The target is a Knr4/Smi1-like domain-containing protein from Pseudomonas.

Target sequence: MLPYLIESAPSLSAADINRFEQALDVGFPQAFRDFYLATNGGYIDDALNGNDLLLAGFVPIKHGRVPMEQAYRELVEDAPALAGKMPFAFDEGGNYFLLSLDGPDHGKIGLWIMDTEHYHEVAHDFSAFLDRLAG

Starting minibinder: SLEEARAMFEALLEAADQLSEEELEEEANALVEYIEEIEVEDEDEEMDKIRLIQLVYAALRRFRERKRRR

All structures and binding outcomes here are computed predictions, not measurements.

Under M47F/Q54I, predicted affinity drops sharply. Both positions lie in binder helix 3. M47 originally rests against target V122 and R132, while Q54 touches target L54 and L111 and hydrogen-bonds to D91 and the L53 backbone. The mutant cannot be placed reliably on the target. Isoleucine cannot supply those hydrogen bonds, a plausible cause, though the bulkier F47 may contribute.

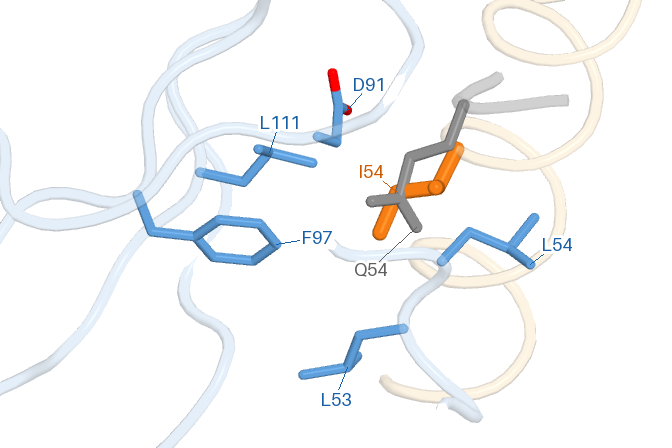
Q54I near target L53, L54, D91 and L111, with the old side chain gray, the new one orange and target residues blue. Dashes in these pictures mark polar contacts in a single prediction; some don't hold up in repeat predictions, and the text doesn't count them.

Modelled binding after E33L/R66A is stronger, making this the current lead. In helix 2, L33 meets target T116 as the glutamate did, while position 66 in helix 3 has no lasting contact either way. Binder E36 also gains packing against target H120. Leucine may suit the threonine's methyl group better, but neither substitution is tested alone.

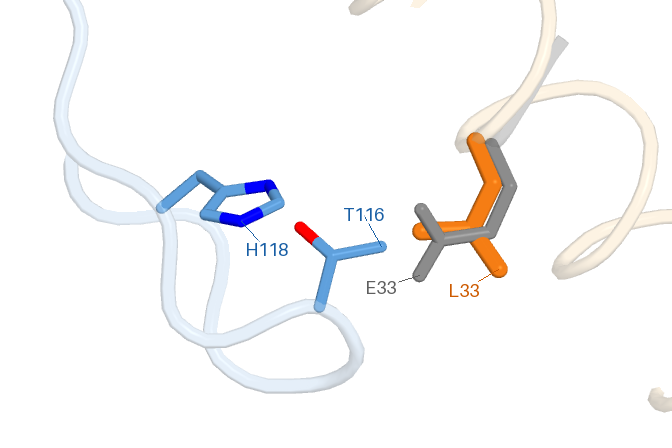
E33L beside target T116 and H118.

When Q54F/Y57H is applied, binding should weaken greatly. Phenylalanine removes Q54's hydrogen-bonding amide, and histidine shrinks the helix 3 ring that lay against target I113 and D115. No dependable bound structure emerges, so blaming either change is an inference.

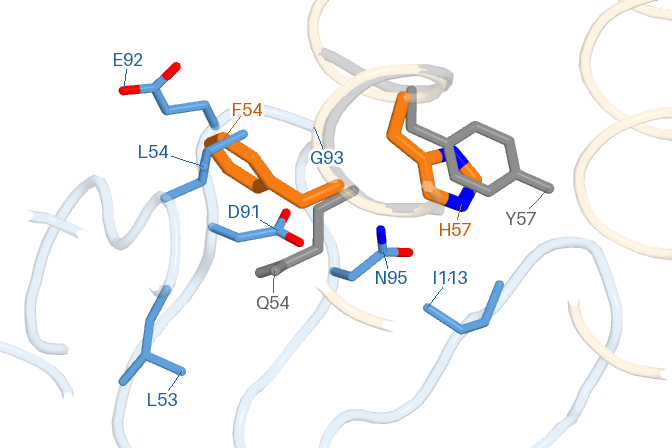
Q54F/Y57H overlaid on the earlier design's pose, near target L53, D91 and I113.

N29H/Y57L is expected to leave binding about as is, and is not kept. In helix 2, H29 adds a hydrogen bond to target D115, which asparagine only touched. However, L57 merely grazes the tyrosine's old patch, and binder E36 loses its hold on target H120. The gains and losses may cancel.

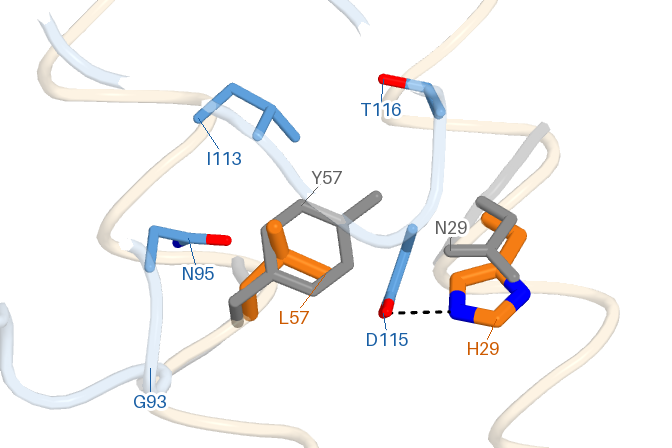
N29H/Y57L with target G93, N95, I113 and D115.

The predicted effect of N29H/E46R is better engagement, and this becomes the current lead. H29 again bonds to target D115, now with Y57 intact. In helix 3, E46 only brushed target H120, whereas arginine reaches the E121 backbone and donates a hydrogen bond. The two new bonds plausibly outweigh the contacts binder E36 gives up with target H118 and H120.

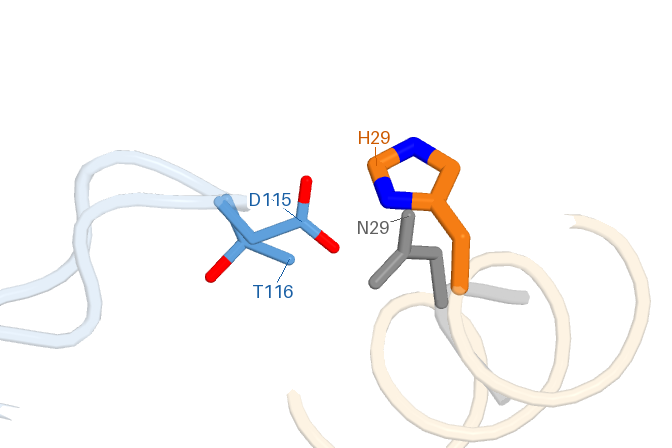
N29H beside target D115 and T116.

Under E37S/L55K/Y57S/R61V, computed affinity moves upward, and all four substitutions carry forward. In helix 3, S57 trades tyrosine's contacts with target I113 and D115 for packing at G93 and a hydrogen bond to N95. V61 gives up arginine's bond to the target E92 backbone and also settles against G93. Small side chains may fit well here because glycine leaves the backbone exposed. K55 retains contact with target L54, S37 in helix 2 stays off the interface, and binder E36 recovers its lost histidine contacts. The credit cannot be divided among the four.

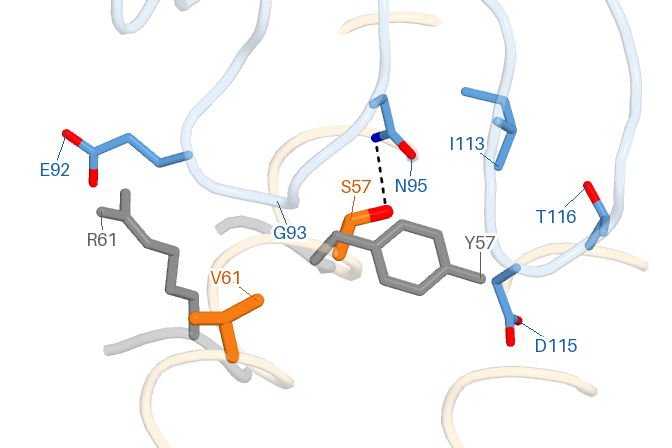
Y57S/R61V around target E92, G93, N95 and D115.

Predicted binding after V32L/V40T is about the same, so the current lead stands. The longer L32 in helix 2 reaches target D115 as well as T116, while loop position 40 remains out of contact. Binder H29 shifts its bond to the target D115 backbone and E36 loses one to target H118, possibly offsetting the extra packing.

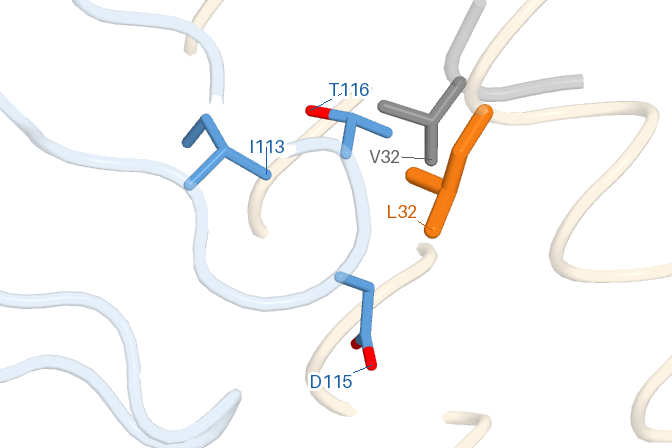
V32L near target I113, D115 and T116.

With Q54Y/V61W applied, binding should become far weaker. Large aromatics replace both the glutamine bonded to target L53 and D91 and the compact valine against target G93. Crowding is a reasonable guess, but there is no trustworthy complex to inspect.

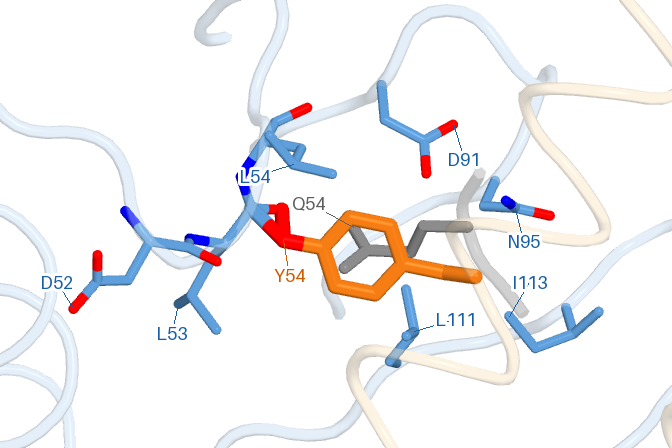
Q54Y among target L53, L54, D91 and L111.

L33E/E36I is expected to weaken binding. In the current lead, E36 on helix 2 hydrogen-bonds to target T116, H118 and H120, whereas isoleucine keeps only packing against H118. E33 makes just glancing contact, and binder H29 loses its bond to target D115. A new salt bridge from binder R64 to that aspartate apparently cannot compensate.

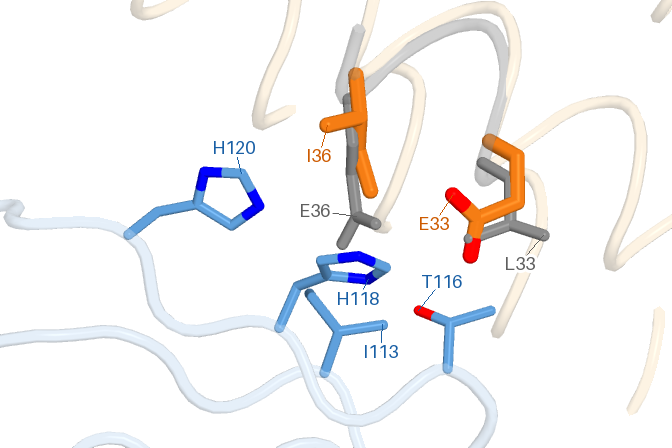
L33E/E36I with target T116, H118 and H120.

For E36L/R46P, modelled engagement falls far below the current lead's. Leucine likewise reduces E36's polar network to a contact with target H118. Proline loses the bond to the target E121 backbone and may distort helix 3, which could explain the steeper fall. Binder H29 also leaves target D115.

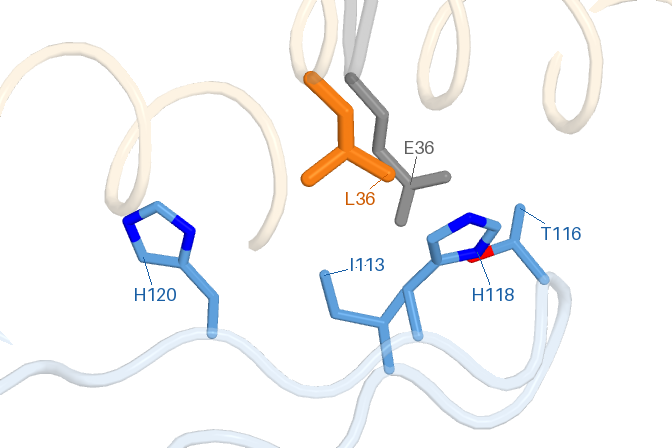
E36L facing target T116, H118 and H120.

Under H29N/S57L, predicted affinity moves downward. N29 still touches target D115 but no longer hydrogen-bonds to it, and L57 exchanges serine's contacts with target G93 and N95 for packing against D115. Losing both bonds while putting a hydrocarbon beside a carboxylate probably costs more than binder R51 gains from a new salt bridge to target D52.

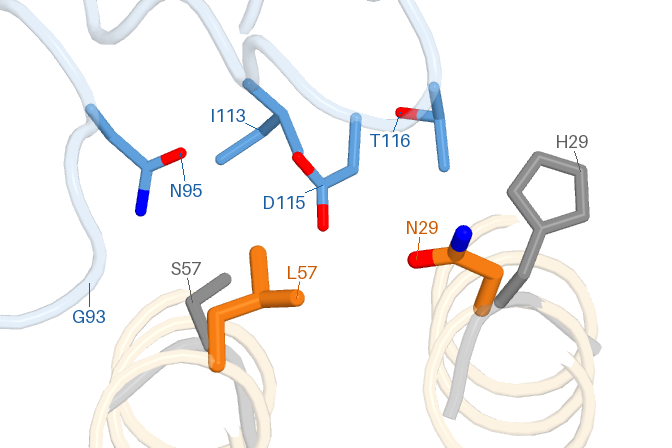
H29N/S57L near target G93, N95 and D115.

Computed binding after E36T/R46K/R51K/Q54V is much weaker. All four new side chains still touch the target, but their predecessors' hydrogen bonds are gone, including those from R46, R51 and Q54 in helix 3 to the target backbone at E121, D52 and L53. Keeping positive charge and some packing seems insufficient, though no single substitution can be blamed.

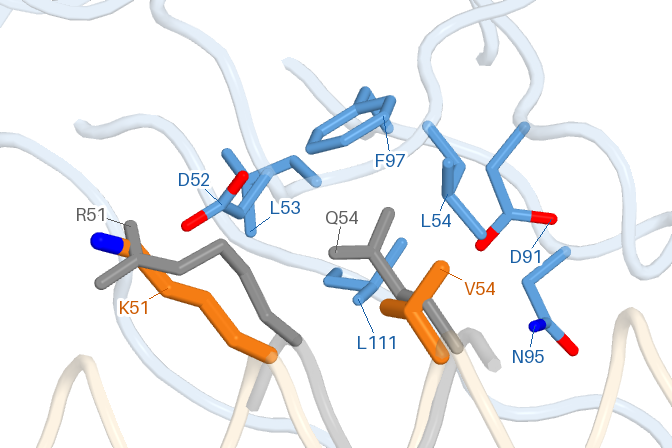
R51K/Q54V with target D52, L53, L54 and D91.

When S57Q/V61R is applied, the interaction should weaken. Q57 hydrogen-bonds to both target N95 and D115, and R61 stays against target G93. Meanwhile binder H29 loses its grip on D115, so the longer glutamine may be displacing a useful partner.

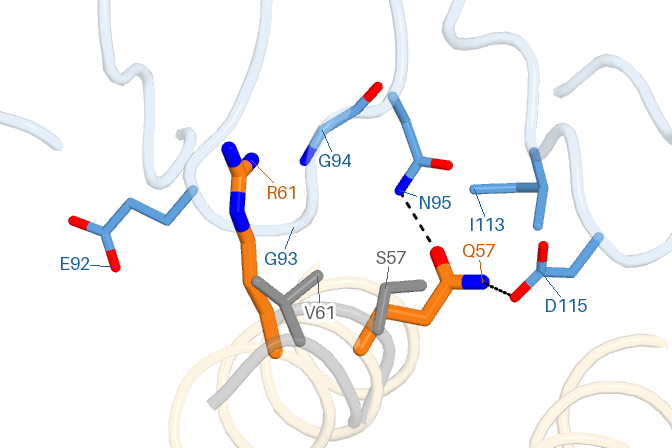
S57Q/V61R around target G93, N95 and D115.

E43H/R51F/K55E/R62K is expected to weaken binding severely. These helix 3 substitutions remove E43's salt bridge to target R132 and R51's bond to the target D52 backbone, although F51 still lies against D52 and L54. E55 scarcely reaches target L54, K62 loses a marginal contact with target E92, and the binder shifts position. Removing positive charge near this acidic stretch may add to the damage.

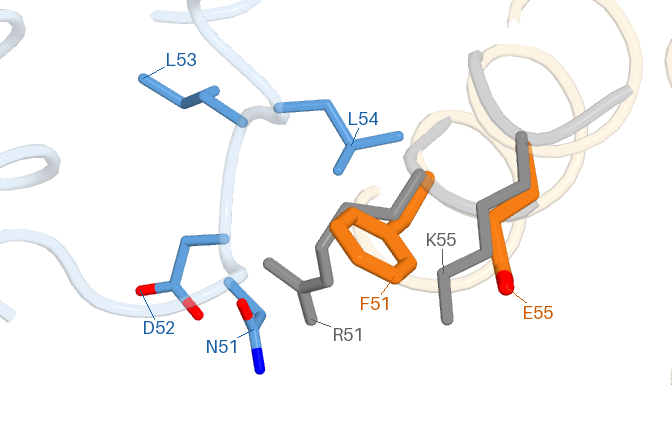
R51F/K55E beside target D52, L53 and L54.

With M8L/A16G/D44E/V61R, predicted engagement is comparable to the current lead's, and nothing is adopted. Positions 8 and 16 in helix 1 and 44 in helix 3 make no sustained target contact. R61 touches target G93 and bonds to the E92 backbone. Arginine thus looks tolerable here, pointing toward S57Q as the likelier problem in S57Q/V61R.

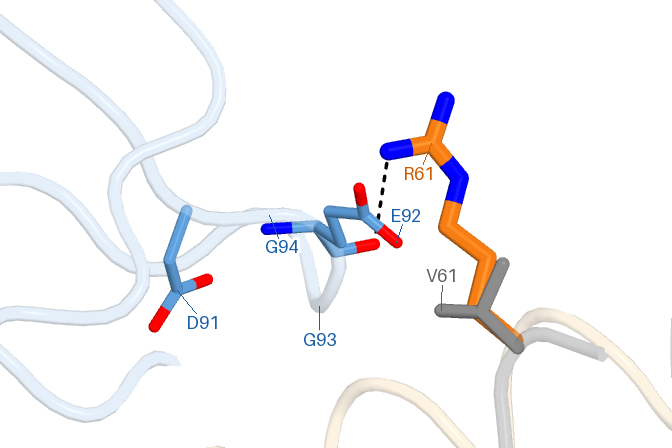
V61R near target E92 and G93.

Under L33R/R51S, modelled affinity falls steeply. R33 still meets target T116, but serine is too short to replace R51's contacts with target D52 and L54. That loss is the likelier cause, although binder H29 and E43 also shed some packing and R33 may share responsibility.

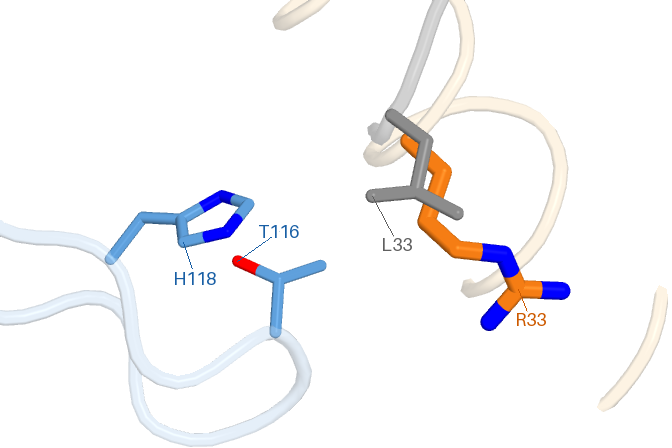
L33R beside target T116 and H118.

The best design is therefore the lead carrying N29H/E33L/E37S/E46R/L55K/Y57S/R61V/R66A. It has a confidently modelled interface and is predicted to bind far better than the starting design.

Final sequence: SLEEARAMFEALLEAADQLSEEELEEEAHALVLYIESIEVEDEDERMDKIRLIQKVSAALVRFREAKRRR

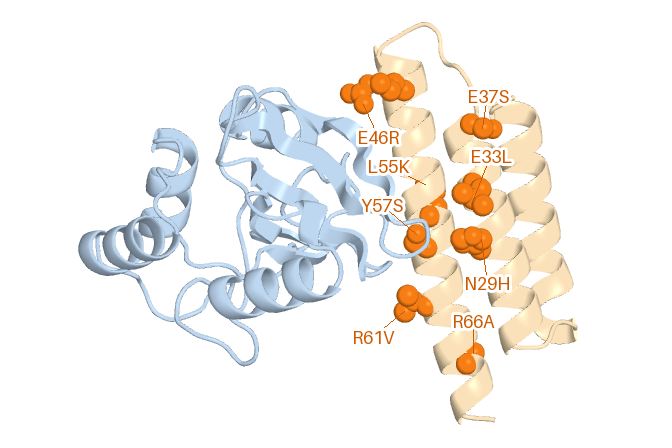
The final complex, with the target pale blue, the binder pale orange and side chains that differ from the start as orange spheres.

The predictions favor a binder that makes specific hydrogen bonds from helices 2 and 3. On helix 3, keep Q54 for target D91 and the L53 backbone, and R51 for the D52 backbone. Every mutant changing either fares far worse, though always with other substitutions present. The favored helix also has R46 reaching the target E121 backbone, E43 paired with target R132, and hydrophobic M47, I50 and I53 against target R132, H120 and I113, respectively. A small polar residue at 57 suits target G93 and N95, while 61 appears to accept valine or arginine.

On helix 2, the predictions favor H29 for target D115, aliphatic residues at 32 and 33 around target T116, and E36 for target T116, H118 and H120. They argue against hydrophobic or aromatic replacements for E36, R51 and Q54, against proline at 46, and against longer side chains at 57 that compete with H29.